# Sequence changes in a nanobody modelled against a Desulfuromonas flagellar operon protein

The target was a flagellar operon protein from Desulfuromonas, or possibly one domain of it.

Target sequence: MATPAVRHAAKDVGTIRFSAHSRQRMLKRGVQFSAGQLARIEEALITLQHKGSRTSVVMVDGAALVVSVPQATVVTVVDQAGLRDQVFTNIDSAVFA

Starting nanobody (VHH), numbered sequentially along the chain: QVQLQESGGGLVQAGDSLRLSCAASGRFSRIEFMGWFRQAPGKEREFVAASDGRGYYADSVKGRFTISRNNAKNTVYLQMNSLKPEDTAVYYCVAFILQYNPVTGQRSLPVYWGQGTQVTVSS

The predicted pose of the binder on its target:
């Protein structure tokens, strides 16, 4: 059995993780990312790491990911419907993936 | 504190083109990107296109729509070609604008929306 934690231990720099909280929000909201979308998110993470970002918003096609860059972790997800009156706090950068 | 002004909507026939524009004005630190969402009757608001200098598109509009940006005017344009009846919607300009509070040292990213412009494509 391969769990996400086991796979993360074996992965390269730039591999992104989803917190248990963000996974629960994704399930509740019906948000899923394709392999192609995940690859784009990981490329964005590499860019953010090079910029020295700490907490960033990464946009993927209309969904917003709040990413802790030093931990390479998505800490929350906002779907398209949730963007309407959204203000992201404690953000130092934003990119489109 | 920030206002987005859309223009360019209207009624056209299938196969026609329209160009939407949206200008941002007001007090802000830095626009990270601007773009367009749309909402058809009875549907949720959906992503159409965005620009941070490069163009990003929903699959449903790729090859037909082109986004461009004039940074000096804080304006984004959406060229919509080969319009279909299913493109009928209210089109909303969106801007993700980084704001910095120098008193608290905090940064935030509010999402600003325009009032919307109607695009109607008849068959």
């Amino acid at each position: 059995m391969a769990t996400p934690a086991v796979r993360h231990a074996a992965k390269d720099v730039g591999t992104i993780r989803f917190s248990a909280h963000s996974r629960q929000r994704m399930l509740k909201r019906g948000v899923q990312f394709s392999a192609g979308q995940l690859a784009r998110i990981e490329e964005a993470l590499i860019t953010l790491q090079h910029k020295g970002s700490r907490t960033s918003v990464v946009m993927v096609d209309g969904a917003a990911l709040v990413v802790s860059v030093p931990q390479a972790t998505v800490v929350t997800v906002v779907d398209q419907a949730g963007l309407r009156d959204q203000v992201f706090t404690n953000i130092d950068s934003a990119v489109f993936a | 504190q920030v206002q987005l002004q859309e223009s360019g909507g209207g009624l056209v026939q299938a196969g026609d083109s329209l160009r939407l524009s949206c200008a941002a004005s007001g007090r802000f630190s830095r626009i990270e990107f601007m773009g367009w969402f749309r909402q058809a009757p009875g549907k949720e608001r959906e992503f159409v296109a965005a620009s941070d200098g490069r163009g990003y598109y929903a699959d449903s509009v790729k090859g037909r729509f082109t986004i461009s940006r004039n940074n000096a005017k804080n304006t984004v344009y959406l060229q919509m070609n080969s319009l279909k009846p299913e493109d009928t919607a209210v089109y909303y300009c969106v801007a993700f604008i980084l704001q910095y509070n120098p008193v608290t040292g905090q940064r935030s990213l509010p999402v600003y929306w325009g009032q919307g412009t109607q695009v109607t494509v008849s068959s």

All structures and binding outcomes described here were computed, and none was measured.

## 1. D52V + R107V

Compared with the starting design, which served as the first reference, D52V + R107V was predicted to weaken binding greatly. Binder Asp52 in CDR2 had only grazed target Phe96. Arg107 in CDR3 had formed main-chain hydrogen bonds with target Asn90 and Ile91 and rested against Asp92. The mutant could not be placed reliably on the target. Valine may have suited this polar stretch less well than a long, positive side chain, but the effects of the two changes could not be separated.

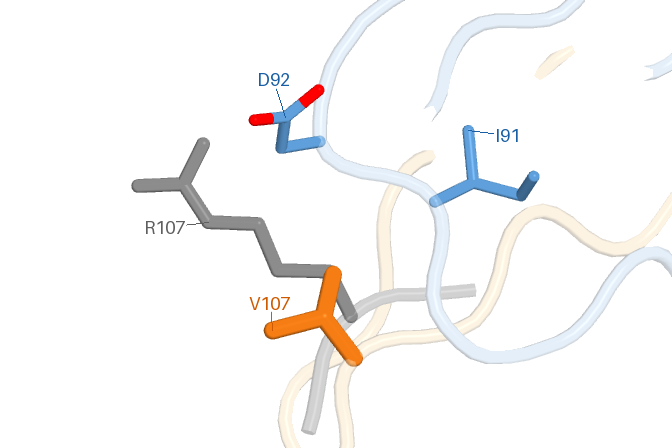
R107V beside target Ile91 and Asp92, with the old side chain in gray, the new one in orange and target residues in blue. Dashes in these pictures mark polar contacts in a single prediction; a bond that most other predictions lack is treated as absent in the text.

## 2. Y56S + F96Y + R107Q + L109M

The mutant Y56S + F96Y + R107Q + L109M scored far below the reference. Binder Tyr56 had lain against target Phe96, while the binder's own Phe96, in CDR3, had met target Met59 and Leu83. Binder Arg107 and Leu109 had both bonded to the target backbone, with the leucine also contacting target Val57, Phe88 and Ala94. No dependable complex emerged, possibly because several nonpolar contacts were disturbed at once.

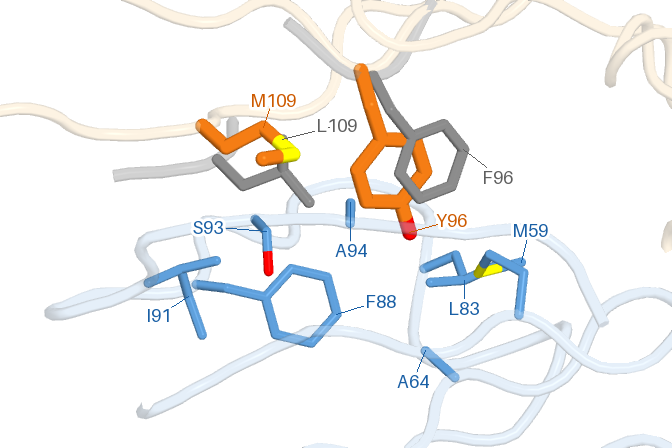
L109M and F96Y, overlaid on the reference pose, near target Met59, Leu83, Phe88, Ile91 and Ala94.

## 3. S108N

With S108N, the modelled interaction became stronger, and this mutant became the reference. Ser108 in CDR3 had made only glancing contact with target Val87, Phe88, Thr89 and Ile91. Asn108 settled against target Thr89 and hydrogen-bonded to the backbone of Asn90, suggesting that the longer amide side chain could reach a partner that serine could not. Binder Glu32 also gained a hydrogen bond to the backbone of target Ala94.

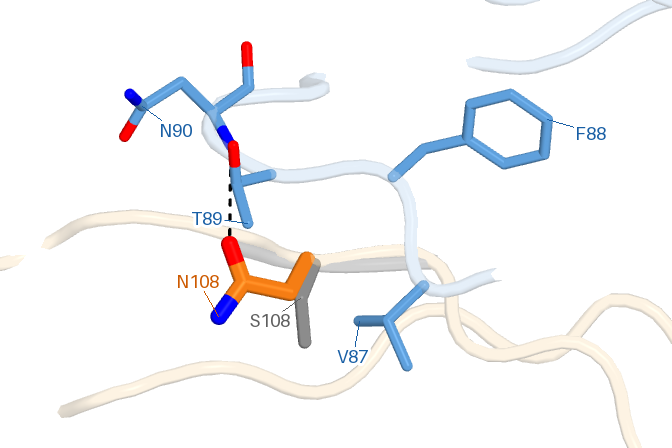
S108N alongside target Val87, Phe88, Thr89 and Asn90.

## 4. E32Q + Y56L + F96Y + L109T

E32Q + Y56L + F96Y + L109T was expected to be a much weaker binder. In the reference, binder Glu32 engaged target Ala94, Tyr56 touched target Phe96 and Ala97, and binder Phe96 met target Met59 and Leu83. Binder Leu109 sat among target Val57, Phe88, Ile91 and Ala94. A short, polar threonine would plausibly fill that hydrophobic pocket poorly, but the mutant's placement was too uncertain to show new contacts, and any of the changes could have contributed.

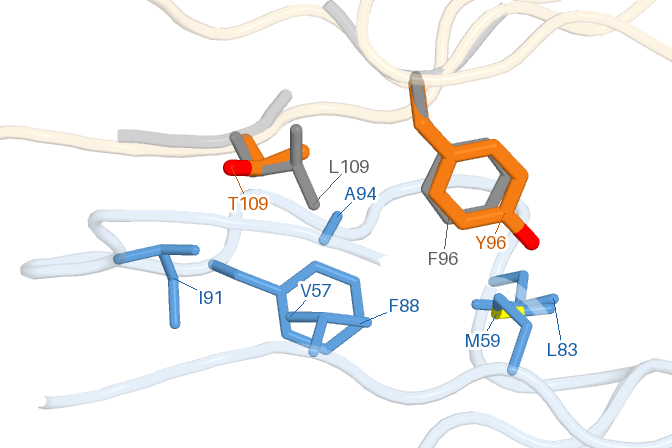
L109T and F96Y, overlaid on the reference pose, with target Val57, Met59, Leu83, Phe88, Ile91 and Ala94.

## 5. F28T + Y56H

F28T + Y56H scored above the reference, and both changes were carried forward. Position 28 in CDR1 had no persistent contact with the target as either residue. In CDR2, Tyr56 had touched target Phe96 and Ala97, whereas the smaller ring of His56 kept only the contact with Phe96. The contacts did not explain the gain or show which change produced it.

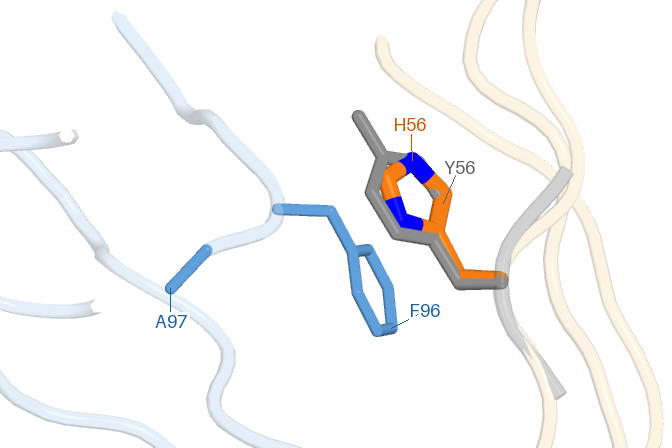
Y56H next to target Phe96 and Ala97.

## 6. F33T + L109P

Combining F33T + L109P made the modelled interaction far weaker. Phe33 in CDR1 had covered target Met59 and Phe96. Binder Leu109 had contacted target Val57, Phe88 and Ile91 while pairing with the backbone of Phe88. No trustworthy binding mode was found for the mutant. Threonine offers much less nonpolar surface than phenylalanine, and proline has no backbone NH to donate, so either change could have been damaging.

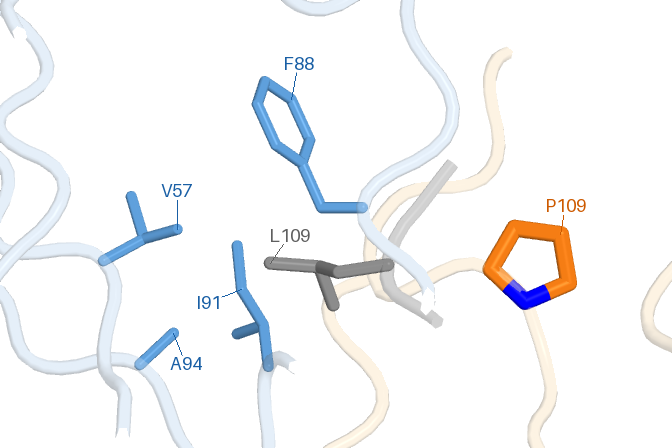
L109P with target Val57, Phe88, Ile91 and Ala94.

## 7. T28F + E32M + H56Y + N108S

By the score, T28F + E32M + H56Y + N108S was inferior to the reference. It amounted to the starting sequence with methionine at position 32. Binder Ser108 gave up the close contact with target Thr89 and the bond to the Asn90 backbone, and Met32 still touched target Ala94 but no longer hydrogen-bonded to it. Binder Tyr56 stayed on target Phe96, and Phe28 had no lasting partner. A hydrogen bond gained between binder Gln106 and target Asn90 evidently did not compensate. The result was consistent with the earlier benefit of Asn108, without isolating it.

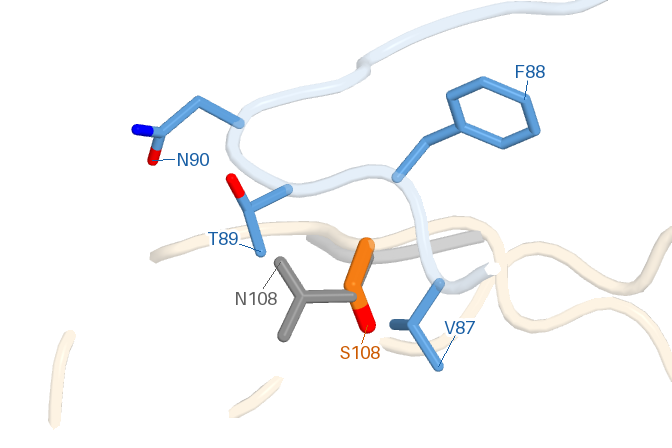
N108S alongside target Val87, Phe88, Thr89 and Asn90.

## 8. P110Y

P110Y was predicted to strengthen binding and was adopted into the reference. Both proline and tyrosine at this CDR3 position lay against target Val87, and binder Gln106 gained a contact with target Asn90. The aromatic ring may have covered the valine better, or removing proline may have let the loop follow the target backbone more easily.

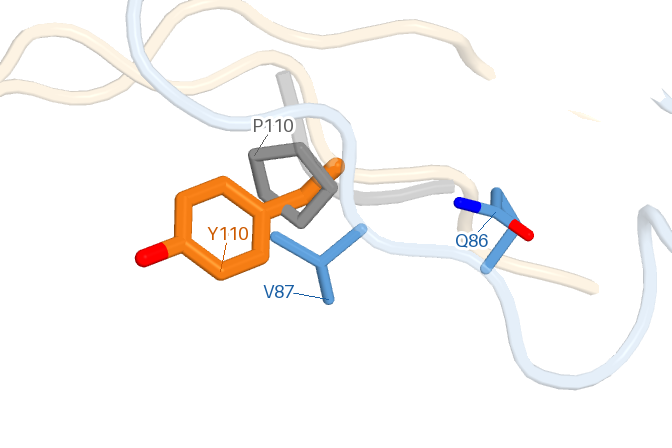
P110Y near target Gln86 and Val87.

## 9. S29G

S29G scored about level with the reference, which was retained. Neither residue at this CDR1 position contacted the target consistently. Elsewhere, binder Glu32 lost its hydrogen bond to target Ala94, and binder Gln106 lost its contact with target Asn90, suggesting that neither interaction contributed much.

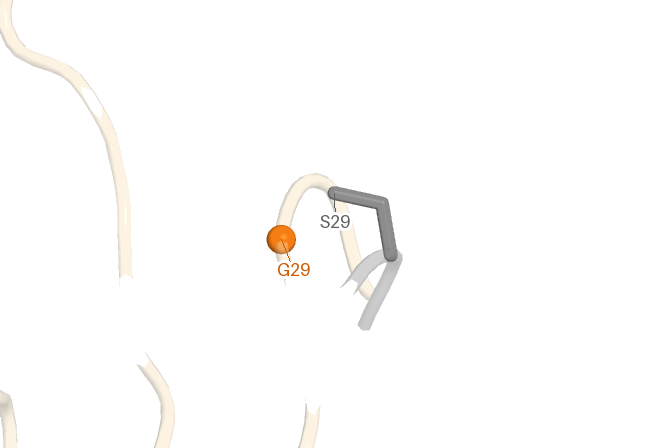
S29G, with no target residue close enough to be drawn.

## 10. L109Y

The single change L109Y was predicted to weaken binding sharply. Binder Tyr109 kept the leucine's contacts with target Val57, Phe88, Ile91 and Ala94, as well as its main-chain pairing with Phe88. However, binder Glu32 came away from target Ala94 entirely, and binder Val111 no longer met target Phe88. The pocket probably could not take a bulky, hydroxyl-bearing ring without displacing neighbouring parts of the binder.

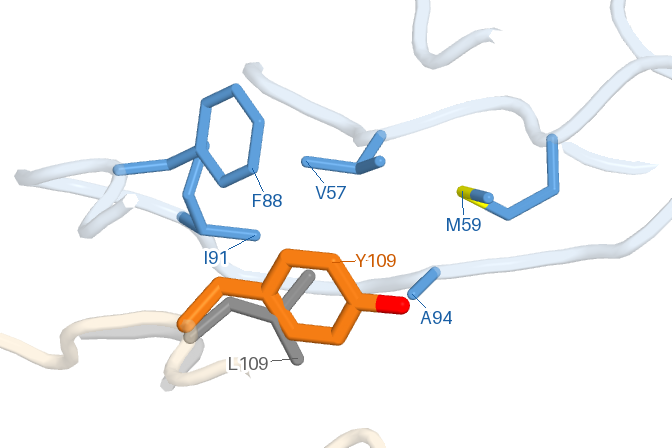
L109Y among target Val57, Met59, Phe88, Ile91 and Ala94.

## 11. L98Y

The L98Y mutant was expected to be a weaker binder than the reference. Leu98 in CDR3 had rested on target Ile91. Tyr98 kept that contact, reached target Ser93 and hydrogen-bonded to the backbones of Ser93 and Ala94. At the same time, target Ala94 lost its bond to binder Glu32 and its contact with binder Leu109. The new polar bonds may therefore have come at the expense of a close hydrophobic fit.

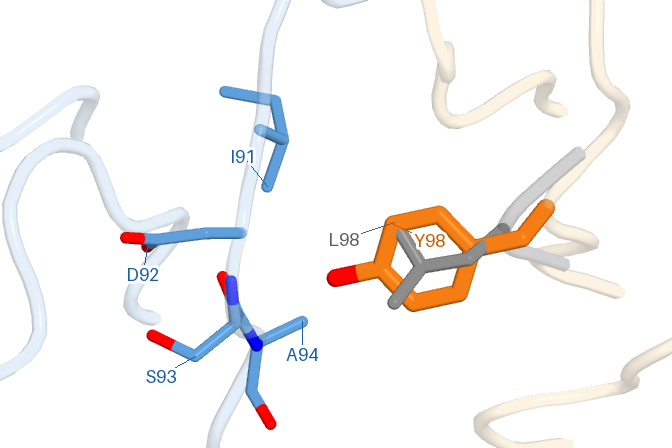
L98Y beside target Ile91, Asp92, Ser93 and Ala94.

## 12. F33Y

The modelled interaction grew weaker with F33Y. Binder Phe33 had contacted target Met59, Ala94 and Phe96, whereas Tyr33 kept only Met59 and Phe96. The bond from binder Glu32 to target Ala94 also disappeared, although S29G had tolerated that loss. A likelier cause was that the added hydroxyl fitted poorly against this nonpolar patch.

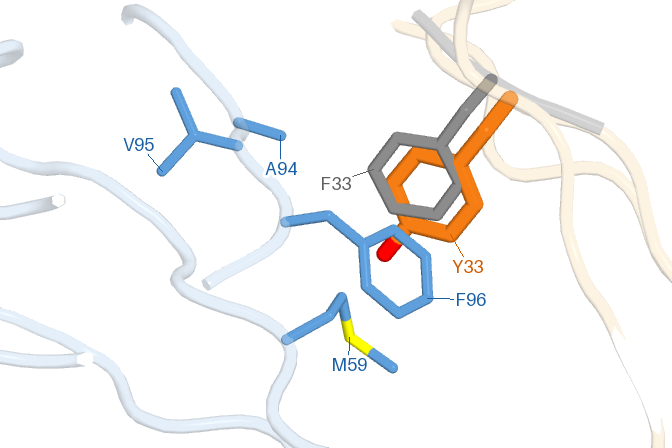
F33Y with target Met59, Ala94, Val95 and Phe96.

## 13. S29G + E32I + I97V + V111L

S29G + E32I + I97V + V111L was superior by the score and became the reference. Binder Val111 had touched target Phe88, and the longer Leu111 reached Leu83 as well. Binder Ile32 stayed against target Ala94 without the glutamate's hydrogen bond, while positions 29 and 97 made no sustained contact before or after.

Elsewhere, binder Phe33 gained contact with target Val95, Glu44 met target Ala81, and Trp113 bonded to the backbone of target Arg84. Binder Phe96 lost contact with target Leu83. Better hydrophobic coverage was a plausible explanation, but no individual change could be credited.

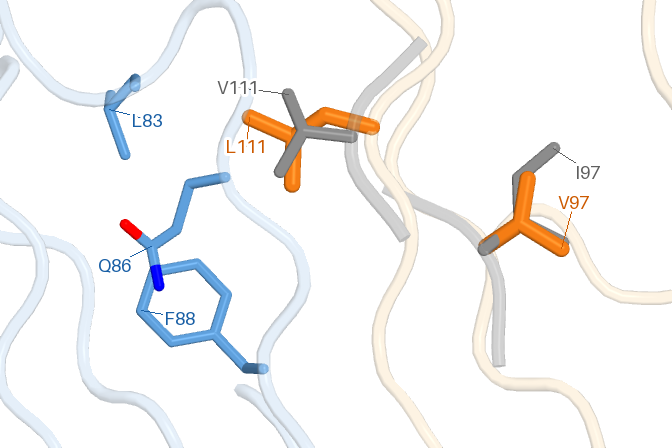
V111L and I97V, shown with target Leu83, Gln86 and Phe88.

## 14. F96Y + L98K + L109G + Y110G

F96Y + L98K + L109G + Y110G scored far below the reference. All the replaced CDR3 residues had made nonpolar contacts: Phe96 with target Met59, Leu98 with target Ile91, Leu109 with its pocket and Tyr110 with target Val87. The prediction yielded no credible arrangement of the two chains. Removing two side chains and bringing a charge and a hydroxyl to this surface probably dismantled much of the hydrophobic interface.

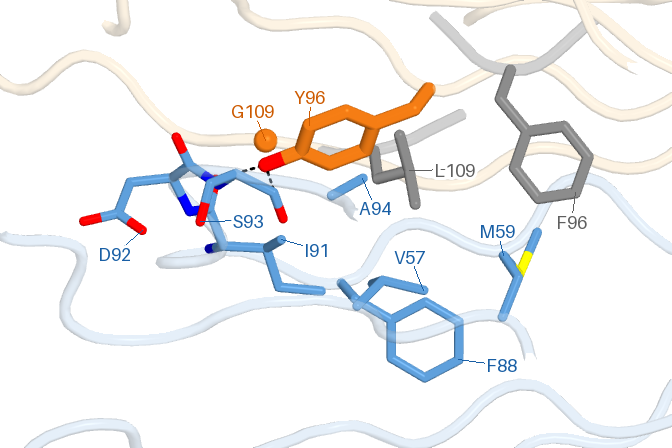
L109G and F96Y, overlaid on the reference pose, near target Val57, Met59, Phe88, Ile91 and Ala94.

## 15. L109P

On its own, L109P was expected to give a far weaker binder. The nanobody adopted a different pose, in which Pro109 lay against target Val78, Leu83 and Phe88. The leucine's contacts with target Val57, Ile91 and Ala94 were gone, as was its main-chain bond to Phe88. Proline presumably could neither fill the pocket nor maintain the backbone pairing.

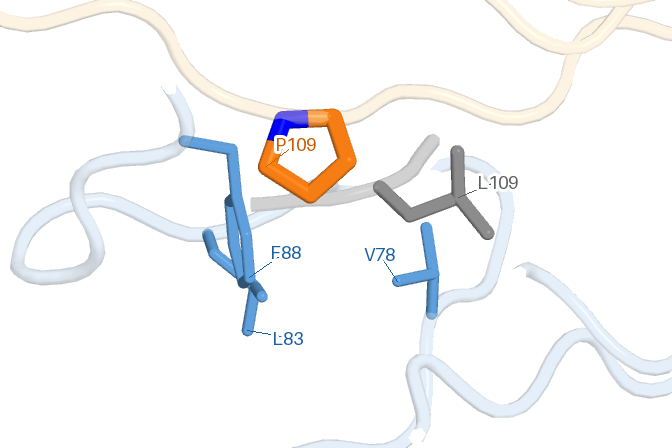
L109P with target Val78, Leu83 and Phe88, the previous binder overlaid on the new pose.

## 16. R107K

R107K left predicted binding essentially unchanged, and the reference kept its arginine. Binder Lys107 preserved the main-chain bonds with target Asn90 and Ile91 but lacked the arginine's hydrogen bond to the backbone of Asp92. That bond appeared dispensable, at least when a long, positive side chain remained.

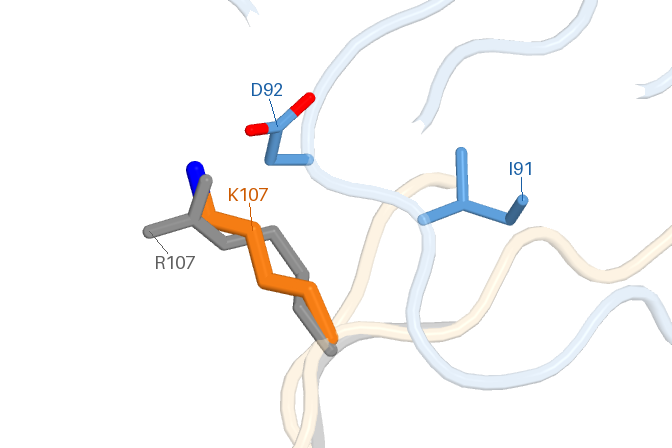
R107K beside target Ile91 and Asp92.

## The best design and what the predictions favored

The best design was mutant 13, which differed from the start by F28T + S29G + E32I + Y56H + I97V + S108N + P110Y + V111L. It scored far above the starting nanobody, and its interface was predicted with confidence.

Final sequence: QVQLQESGGGLVQAGDSLRLSCAASGRTGRIIFMGWFRQAPGKEREFVAASDGRGHYADSVKGRFTISRNNAKNTVYLQMNSLKPEDTAVYYCVAFVLQYNPVTGQRNLYLYWGQGTQVTVSS

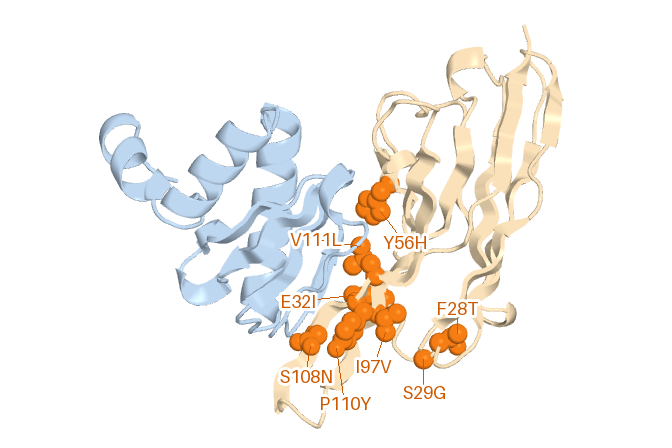
The final complex, with the target in pale blue, the binder in pale orange and side chains that differ from the start as orange spheres.

The predictions favored a CDR3 that paired its backbone with target Phe88, Asn90 and Ile91 through binder positions 107 and 109. Leu109 was central, filling the pocket formed by target Val57, Phe88, Ile91 and Ala94. Beside it, Asn108, bonding to the target backbone, and Tyr110, lying on target Val87, each helped as single changes. Position 107 accepted arginine or lysine.

Around this segment, the favored contacts were mostly nonpolar. Binder Leu98 met target Ile91, binder Phe96 met target Met59, and binder Phe33, Phe47, Ala50 and His56 gathered around target Phe96. Framework Phe37 and Trp113 covered target Leu83 but were never varied. Binder Ile32, His56 and Leu111 were supported only as parts of combined changes.

The predictions argued most strongly against replacing binder Leu109: tyrosine and proline each caused a large drop, as did every combination that altered it. They also disfavored tyrosine at binder positions 33 and 98, even where it added hydrogen bonds. Overall, they favored close-fitting hydrophobic side chains around an intact backbone pairing.